The target was the acyl carrier protein from Lactobacillales.

Target sequence: MTKSEIFNKIKATLVESLDVDPETITESTNIVDDLQADSISIMEFTLALEDEFGIEISDEDAEHILTIGQVSDYISQKIA

Starting antibody Fv, numbered sequentially along each chain: VH: EVTLKESGPALVKPTQTLTLTCTFSGFTLSTPRQGIGWIRQPPGKALEWLANIYGNDEKFYNPSLKNRLTISKDTSKNQVVLTMTNMDPVDTATYYCARLELRTLDVWGQGTMVTVSS VL: DIQMTQSPSSLSASVGDRVTITCLASEDIRYRLAWYQQKPGKAPKLLIYAAAILESGVPSRFSGSGSGTDYTLTISSLQPEDFATYYCQQRRSTPWTFGGGTKVEIK

Backbone model:
Amino acid sequence: MTKSEIFNKIKATLVESLDVDPETITESTNIVDDLQADSISIMEFTLALEDEFGIEISDEDAEHILTIGQVSDYISQKIA
Amino acid sequence: EVTLKESGPALVKPTQTLTLTCTFSGFTLSTPRQGIGWIRQPPGKALEWLANIYGNDEKFYNPSLKNRLTISKDTSKNQVVLTMTNMDPVDTATYYCARLELRTLDVWGQGTMVTVSS
Amino acid sequence: DIQMTQSPSSLSASVGDRVTITCLASEDIRYRLAWYQQKPGKAPKLLIYAAAILESGVPSRFSGSGSGTDYTLTISSLQPEDFATYYCQQRRSTPWTFGGGTKVEIK
Repeated sequence: MTKSEIFNKIKATLVESLDVDPETITESTNIVDDLQADSISIMEFTLALEDEFGIEISDEDAEHILTIGQVSDYISQKIA
Repeated sequence: EVTLKESGPALVKPTQTLTLTCTFSGFTLSTPRQGIGWIRQPPGKALEWLANIYGNDEKFYNPSLKNRLTISKDTSKNQVVLTMTNMDPVDTATYYCARLELRTLDVWGQGTMVTVSS
Repeated sequence: DIQMTQSPSSLSASVGDRVTITCLASEDIRYRLAWYQQKPGKAPKLLIYAAAILESGVPSRFSGSGSGTDYTLTISSLQPEDFATYYCQQRRSTPWTFGGGTKVEIK
């Protein structure tokens, strides 16, 4: 799976979890600051990512992932 | 490569039950993120969604047809089966199966034409 | 059920033209919209999902936009191979429903 394909699947997951406009999402988009996601929405998004990519995201790792680009990099490494 | 192929009878008489098989390769239905959907298209008309089945065996049916539809899977054979009871001439259509990825019908089979007539 | 109204039902355009197809949902579908291309005798092909995300391998001249009930597919510079019928589909709620289609003909 290419990085571009991973990024697009993350965007689609954001649409399903947070109802965000997919045209506004970039690698620098901050999940809390730019998307104003609350803790329940972030949990739902995290669970959806785990299901989509077949991975587990620890609470510790989740605390260090703030932007969509960081999510993409994390997932790319986890499924490599 | 992901491929899907529909198989079943080309001609069905009114009141009979239609059984269609979708045989697929290049992926498995082992997770809840992947599934198979069935869609039909009457000649010259719009597409109509029929049913979905996911790897966790979760099933969804078009409510207008739910009493007539049954969807099941056999993961050991990479097959999904759709049955539709009490066929009528208005059910004449091309029937497609397609892969569901993140609830999107991303890869479609070639379709199979089913004609319902006396 | 969510009804999808596509416009126009058909259009004729020249190679190189910018083509715009509109899809109106009867209620807010929250970006849960896909666009498909279908050529005669062939299965539909996914172009756009989640309103604006381009499927892998689809030419960049295709784009999607919109929000709420109003969604648009744009072909920035029409090519001869773009002669087809285009369908939108909502995935907000079951039954999933398709628009009536837009047939694009090359002049």

All structures and binding outcomes described here were predicted by computation, and none was measured.

## Candidate 1: light-chain position 52

Light-chain p.Ala52Glu had a strongly unfavorable effect on predicted binding. The alanine, in CDR-L2, had rested against Pro22 and Glu23 in a target loop, and with glutamate there the antibody could no longer be placed reliably. The likely trouble was a longer, negatively charged side chain beside target Glu23. The starting design was kept.

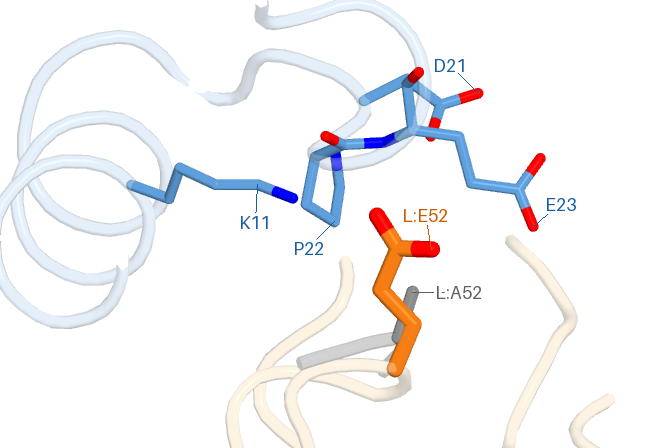
Light-chain p.Ala52Glu near target Pro22 and Glu23, with the old side chain in gray, the new one in orange and target residues in blue. Throughout, dashed lines are the polar contacts of just the one model drawn; some don't hold up in repeat predictions, and the text doesn't count them.

## Candidate 2: heavy-chain 102 and light-chain 30

Binding was modelled for heavy-chain p.Leu102Arg + light-chain p.Arg30Lys, and the pair hurt it badly. Leu102, in CDR-H3, had lain against the target's helical residues Ala12 and Glu52, while Arg30, in CDR-L1, had formed a salt bridge with target Asp19. The variant gave no trustworthy complex. Burying a charge in place of leucine could have been costly, as could shortening the reach toward Asp19, but the two effects could not be separated. Neither mutation was kept.

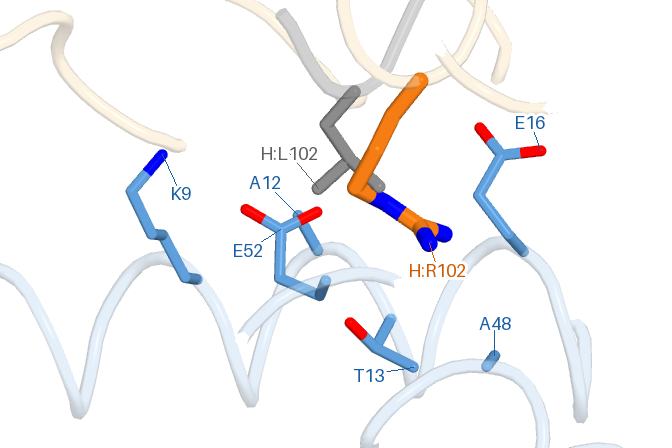
Heavy-chain p.Leu102Arg among target Lys9, Ala12, Thr13 and Glu52.

## Candidate 3: histidine at heavy-chain 33

The heavy-chain p.Arg33His variant was expected to bind far less avidly than the best design so far. Arg33, in CDR-H1, had leaned on target Asp51, and with histidine no convincing binding arrangement emerged. Histidine is shorter and mostly uncharged, so it probably suited this acidic stretch of helix poorly. The arginine stayed.

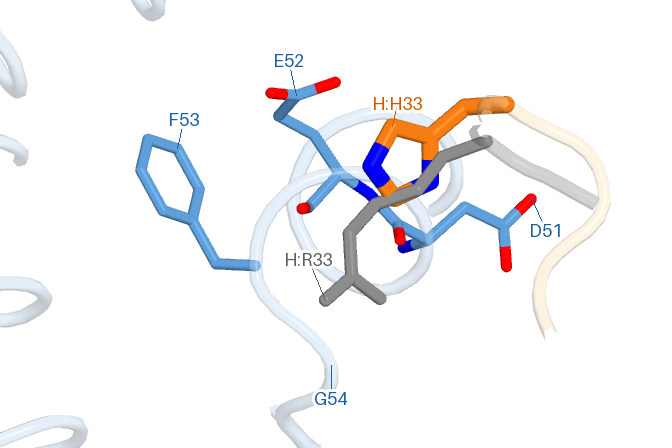
Heavy-chain p.Arg33His, superimposed on the earlier design's complex, beside target Asp51 and Glu52.

## Candidate 4: tyrosine at heavy-chain 33

For heavy-chain p.Arg33Tyr, the prediction was reduced binding. Where arginine had touched target Asp51, tyrosine left the complex too uncertain for its contacts to be read. A larger ring was thus no substitute for arginine either, which suggested that charge or flexibility mattered more than bulk. The mutation was dropped.

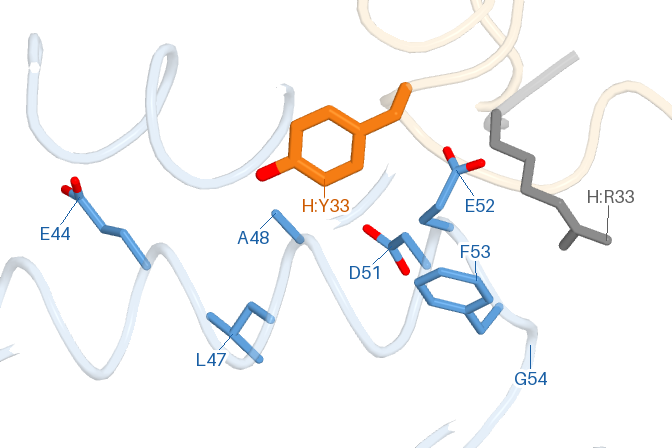
Heavy-chain p.Arg33Tyr with target Leu47, Ala48, Asp51 and Glu52.

## Candidate 5: lysine at heavy-chain 33

With heavy-chain p.Arg33Lys, computed affinity for the target was maintained. Lysine only grazed target Asp51, against which arginine had packed, and light-chain Arg32 lost its hydrogen bond to the backbone of target Val15. Set beside histidine and tyrosine, the result implied that a flexible, positive side chain was enough here, even without close packing. As it offered no gain, the starting design remained the best so far.

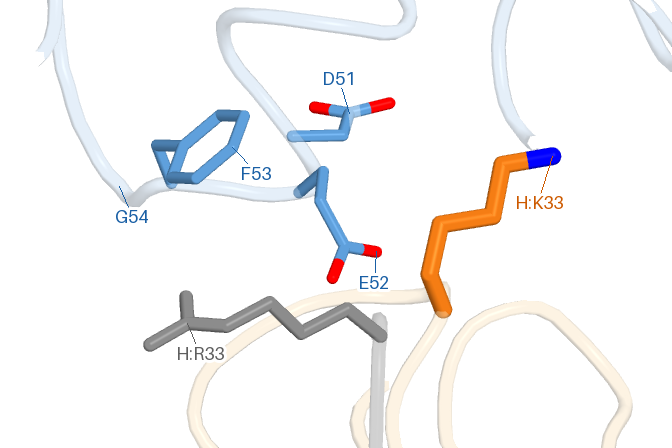
Heavy-chain p.Arg33Lys next to target Asp51 and Glu52.

## Candidate 6: serine at light-chain 52

Predicted binding by the light-chain p.Ala52Ser variant surpassed that of the best design so far. Alanine had touched target Pro22 and Glu23, whereas serine settled against Glu23 alone. Elsewhere, heavy-chain Leu102 gained contact with target Lys9, and light-chain Ala50 lost contact with target Val15. A small, neutral hydroxyl plausibly suited the neighboring carboxylate without the repulsion expected of glutamate, although the shifts elsewhere may also have contributed. The mutation was carried forward.

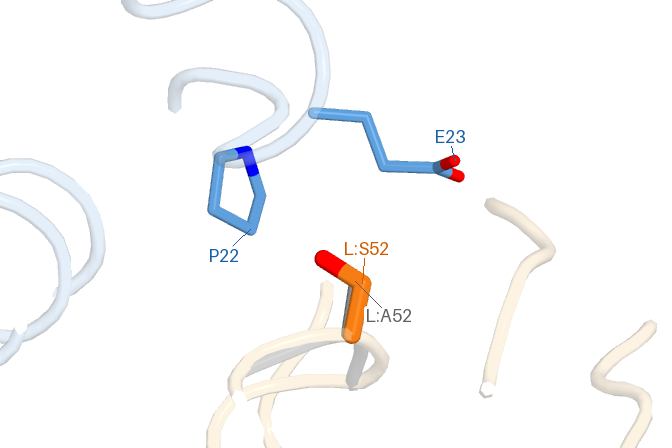
Light-chain p.Ala52Ser beside target Pro22 and Glu23.

## Candidate 7: heavy-chain 103 and light-chain 31

The computed effect of heavy-chain p.Arg103Leu + light-chain p.Tyr31Asn was unfavorable for binding. Arg103, in CDR-H3, had made no lasting contact, and leucine merely brushed target Glu16. Tyr31, in CDR-L1, had covered the target loop from Asp19 through Pro22, but asparagine reached only Pro22. A salt bridge between heavy-chain Glu101 and target Lys9 also disappeared. Losing the ring's broad surface seemed the simplest explanation, though neither mutation was tested alone. Both were set aside.

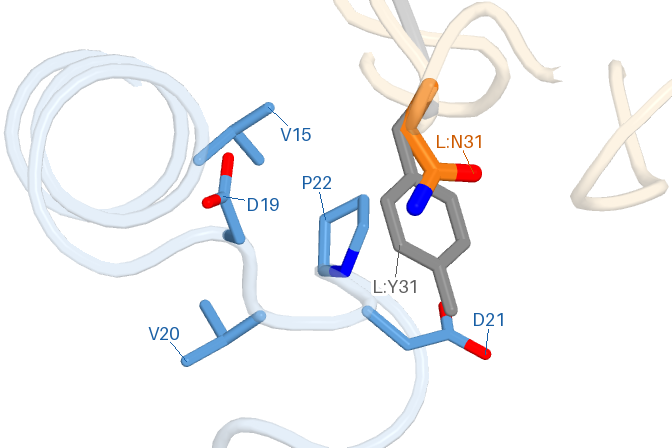
Light-chain p.Tyr31Asn along target Asp19, Val20, Asp21 and Pro22.

## Candidate 8: light-chain 32 and 91

Binding was next evaluated for light-chain p.Arg32Lys + p.Arg91His, which was predicted to help greatly. Arg32, in CDR-L1, had hydrogen-bonded to the backbone of target Val15 and Glu16 and formed salt bridges with Glu16 and Asp19. Lysine kept the Asp19 bridge and lay against Val15 and Glu16. In CDR-L3, the salt bridge from Arg91 to target Glu16 became a hydrogen bond from histidine. Light-chain Ala50 regained target Val15, while heavy-chain Glu101 lost its bridge to target Lys9.

The design therefore improved while giving up salt bridges. Perhaps the arginines had crowded and repelled each other around the same glutamate, and smaller side chains fitted more comfortably. Both mutations were carried forward.

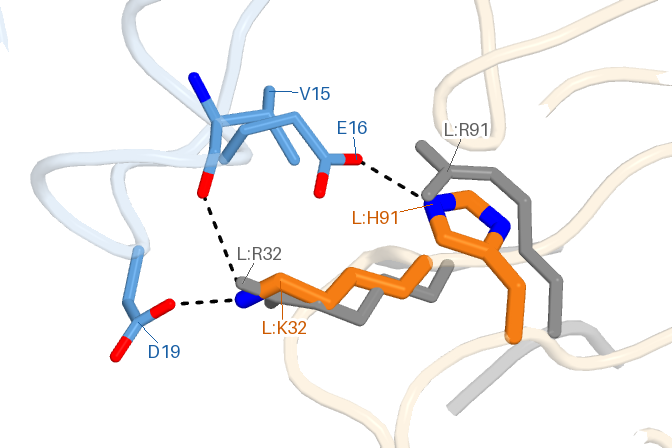
Light-chain p.Arg32Lys + p.Arg91His around target Val15, Glu16 and Asp19.

## Candidate 9: light-chain 31 and 52

The light-chain p.Tyr31Ile + p.Ser52Phe variant was predicted to bind much more weakly than the best design so far. Tyr31 had spanned target Val20, Asp21 and Pro22, with light-chain Ser52 against the adjacent Glu23. After the change, no dependable placement of the antibody was found. Both mutations faced the same target loop, one replacing a flat ring with a branched side chain and the other adding considerable bulk, so either could have spoiled the fit. Neither was retained.

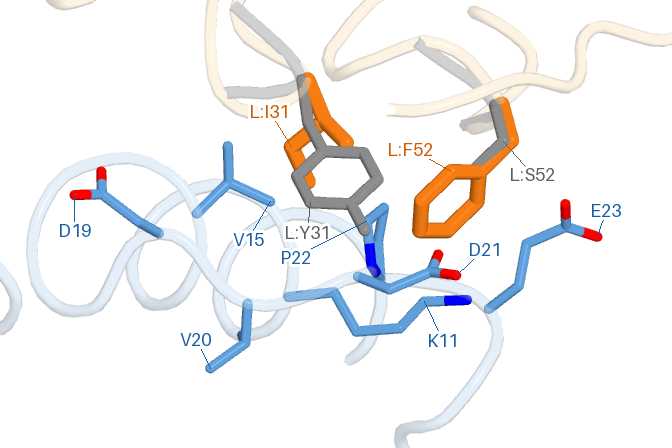
Light-chain p.Tyr31Ile + p.Ser52Phe, overlaid on the earlier design's complex, with target Val20, Asp21, Pro22 and Glu23.

## Candidate 10: heavy-chain 34 and 103

For heavy-chain p.Gln34Lys + p.Arg103Ala, the prediction was enhanced binding. Gln34, in CDR-H1, had had no stable partner, but lysine hydrogen-bonded to the backbone of target Asp51 and Glu52 and rested on Glu52. Heavy-chain position 103 only skimmed target Glu16, before and after. Other heavy-chain residues also engaged: Thr31 and the backbone of Arg33 gained hydrogen bonds to target Asp51, and Glu101 packed against target Glu52.

A lysine amine is a good partner for backbone carbonyls on an acidic helix, so it may have anchored CDR-H1. A benefit from trimming Arg103 could not be excluded, however. Both mutations joined the best design so far.

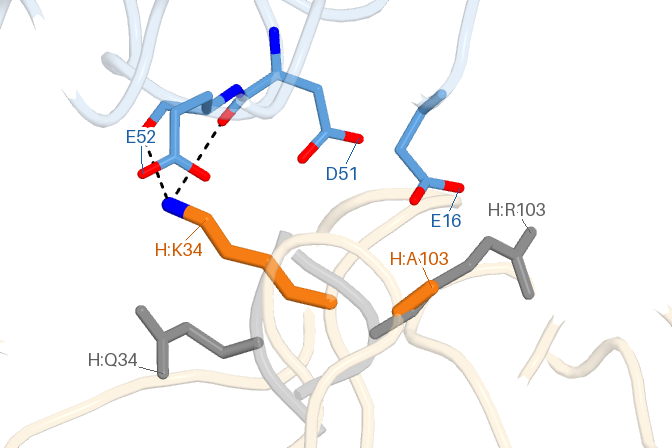
Heavy-chain p.Gln34Lys + p.Arg103Ala with target Glu16, Asp51 and Glu52.

## Candidate 11: light-chain 31 and 91

With light-chain p.Tyr31Phe + p.His91Arg, modelled affinity decreased. Phenylalanine covered target Val20, Asp21 and Pro22 just as tyrosine had. Arginine formed a salt bridge with target Glu16, replacing histidine's hydrogen bond and packing there. Since the contacts changed only at light-chain 91, suspicion fell on the arginine, though this pair alone could not establish that. The candidate was not adopted.

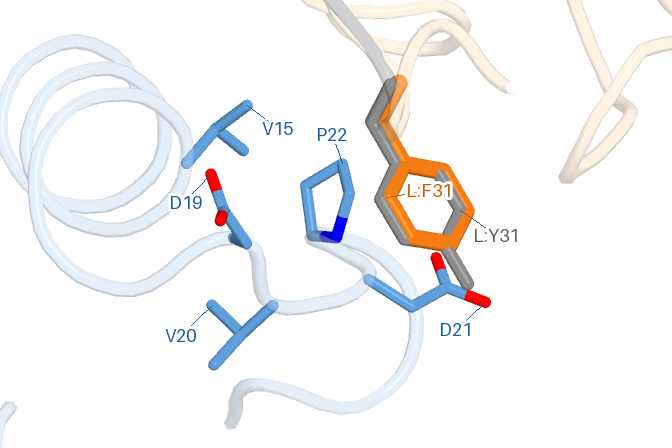
Light-chain p.Tyr31Phe beside target Val20, Asp21 and Pro22.

## Candidate 12: position 32 in both chains

Computed binding by the heavy-chain p.Pro32Val + light-chain p.Lys32Arg variant trailed that of the best design so far. The CDR-H1 proline had scarcely reached target Asp51, and valine made a backbone hydrogen bond to it. The light-chain arginine kept lysine's bridge to target Asp19, added one to Glu16 and hydrogen-bonded to the backbone of Val15 and Glu16. Meanwhile, heavy-chain Thr31 and Lys34 lost their hydrogen bonds to target Asp51, and heavy-chain Leu102 left target Ala12. The local gains may have come at the expense of the wider fit, and both mutations were dropped.

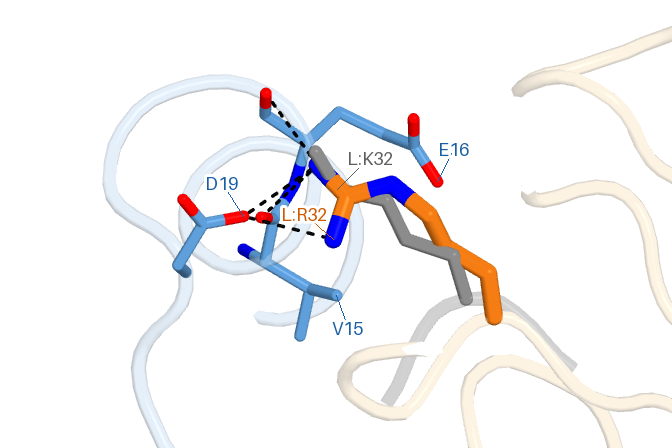
Light-chain p.Lys32Arg near target Val15, Glu16 and Asp19.

## Candidate 13: arginine at light-chain 32

On its own, light-chain p.Lys32Arg was unfavorable for predicted binding. Arginine again added hydrogen bonds to the backbone of target Val15 and Glu16 and a salt bridge to Glu16, but lysine's packing on Val15 was gone. Light-chain Ala50 also parted from Val15, and light-chain His91 no longer packed against Glu16. This isolated a preference for lysine, probably because close seating on the helix was worth more than extra polar bonds. Lysine stayed.

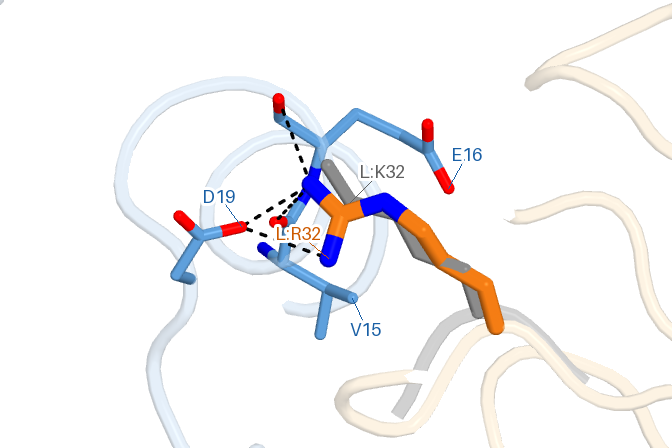
Light-chain p.Lys32Arg with target Val15, Glu16 and Asp19.

## Candidate 14: threonine at light-chain 52

Binding was modelled for light-chain p.Ser52Thr, which neither helped nor hurt. By this stage serine both touched target Glu23 and hydrogen-bonded to it, and threonine did the same. The position appeared to favor a small hydroxyl-bearing residue, with room for an extra methyl group but no reward for it. Serine was retained.

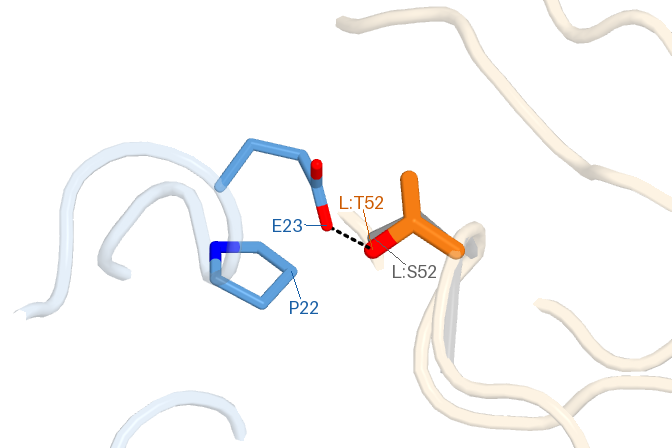
Light-chain p.Ser52Thr next to target Pro22 and Glu23.

## Candidate 15: aspartate at light-chain 91

The light-chain p.His91Asp variant was expected to bind less avidly than the best design so far. Histidine had packed against target Glu16 and hydrogen-bonded to it, whereas aspartate made no consistent contact. Heavy-chain Lys34 also lost its hydrogen bond to the backbone of target Asp51. A short carboxylate cannot normally donate a hydrogen bond and was presumably repelled by Glu16. Histidine was kept.

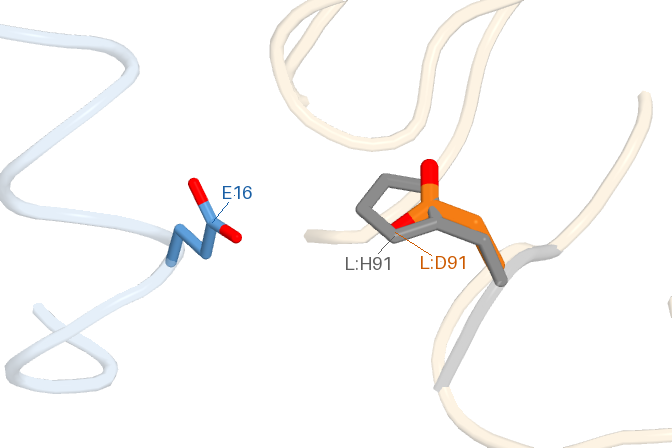
Light-chain p.His91Asp and target Glu16.

## Candidate 16: heavy-chain 33 and light-chain 56

For heavy-chain p.Arg33Lys + light-chain p.Ser56Gly, the prediction was essentially unchanged binding. Arg33 now lay along target Leu47, Ala48 and Asp51, and lysine gave up Leu47 while preserving the rest, including the backbone hydrogen bond to Asp51. In CDR-L2, glycine lost serine's hydrogen bond to target Glu5. The result agreed with the earlier tolerance of lysine and suggested that the Glu5 bond contributed little. Neither mutation was taken forward.

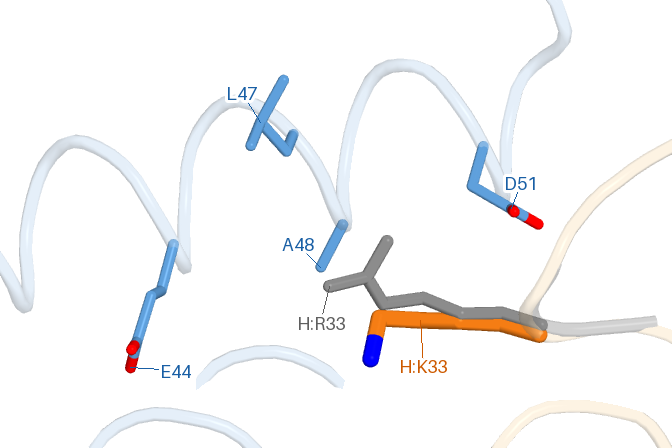
Heavy-chain p.Arg33Lys along target Leu47, Ala48 and Asp51.

## Candidate 17: phenylalanine at light-chain 31

With light-chain p.Tyr31Phe alone, predicted affinity was maintained. Both rings lay over target Val20, Asp21 and Pro22, so the hydroxyl seemed dispensable. This also pointed to light-chain p.His91Arg as the source of the decline in candidate 11. Tyrosine remained in place.

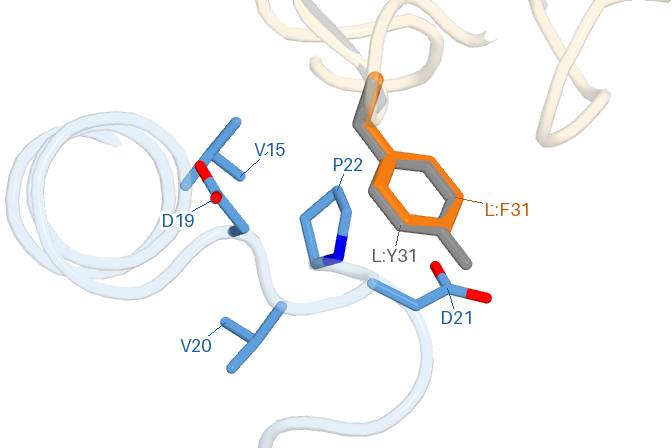
Light-chain p.Tyr31Phe with target Val20, Asp21 and Pro22.

## The final design

The best design overall was candidate 10, which carried heavy-chain p.Gln34Lys + p.Arg103Ala and light-chain p.Arg32Lys + p.Ala52Ser + p.Arg91His. It was predicted to bind far better than the starting design, and its interface was modelled with confidence.

Final sequence: VH: EVTLKESGPALVKPTQTLTLTCTFSGFTLSTPRKGIGWIRQPPGKALEWLANIYGNDEKFYNPSLKNRLTISKDTSKNQVVLTMTNMDPVDTATYYCARLELATLDVWGQGTMVTVSS VL: DIQMTQSPSSLSASVGDRVTITCLASEDIRYKLAWYQQKPGKAPKLLIYAASILESGVPSRFSGSGSGTDYTLTISSLQPEDFATYYCQQHRSTPWTFGGGTKVEIK

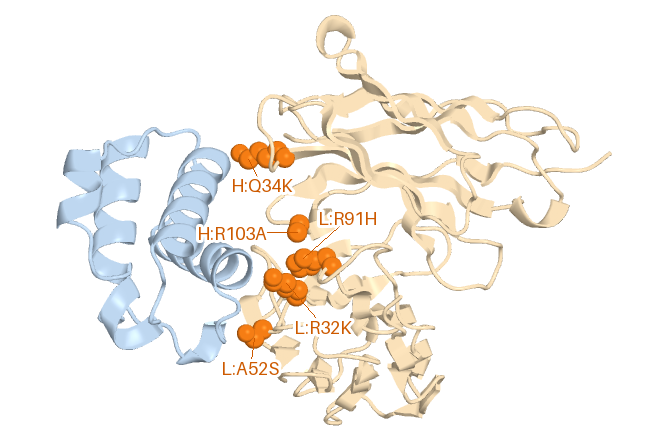
The whole final complex, with the target in pale blue, the binder in pale orange and side chains that differ from the start as orange spheres.

## What the predictions favored

Around target Val15, Glu16 and Asp19, the predictions favored lysine at light-chain 32 and histidine at light-chain 91, a pair that combined polar bonds with close packing. Along the target loop from Val20 to Glu23, they favored an aromatic ring at light-chain 31, either tyrosine or phenylalanine, and serine or threonine at light-chain 52.

Near target Asp51 and Glu52, they favored flexible, positive side chains: arginine or lysine at heavy-chain 33, and lysine at heavy-chain 34, which was tested only together with alanine at heavy-chain 103. Heavy-chain Leu102 and light-chain Tyr49, Ala50 and Ile53 supplied packing around target Ala12, and light-chain Arg30 paired with target Asp19, although none of these was varied alone.

The predictions disfavored acidic residues at light-chain 52 and 91, histidine or tyrosine at heavy-chain 33, and arginine at light-chain 32 or 91. Paired mutations also cast doubt on removing the ring at light-chain 31, adding bulk at light-chain 52 and placing a charge at heavy-chain 102. Acidic as this surface was, positive charge appeared to improve predicted binding only where the side chain also fitted.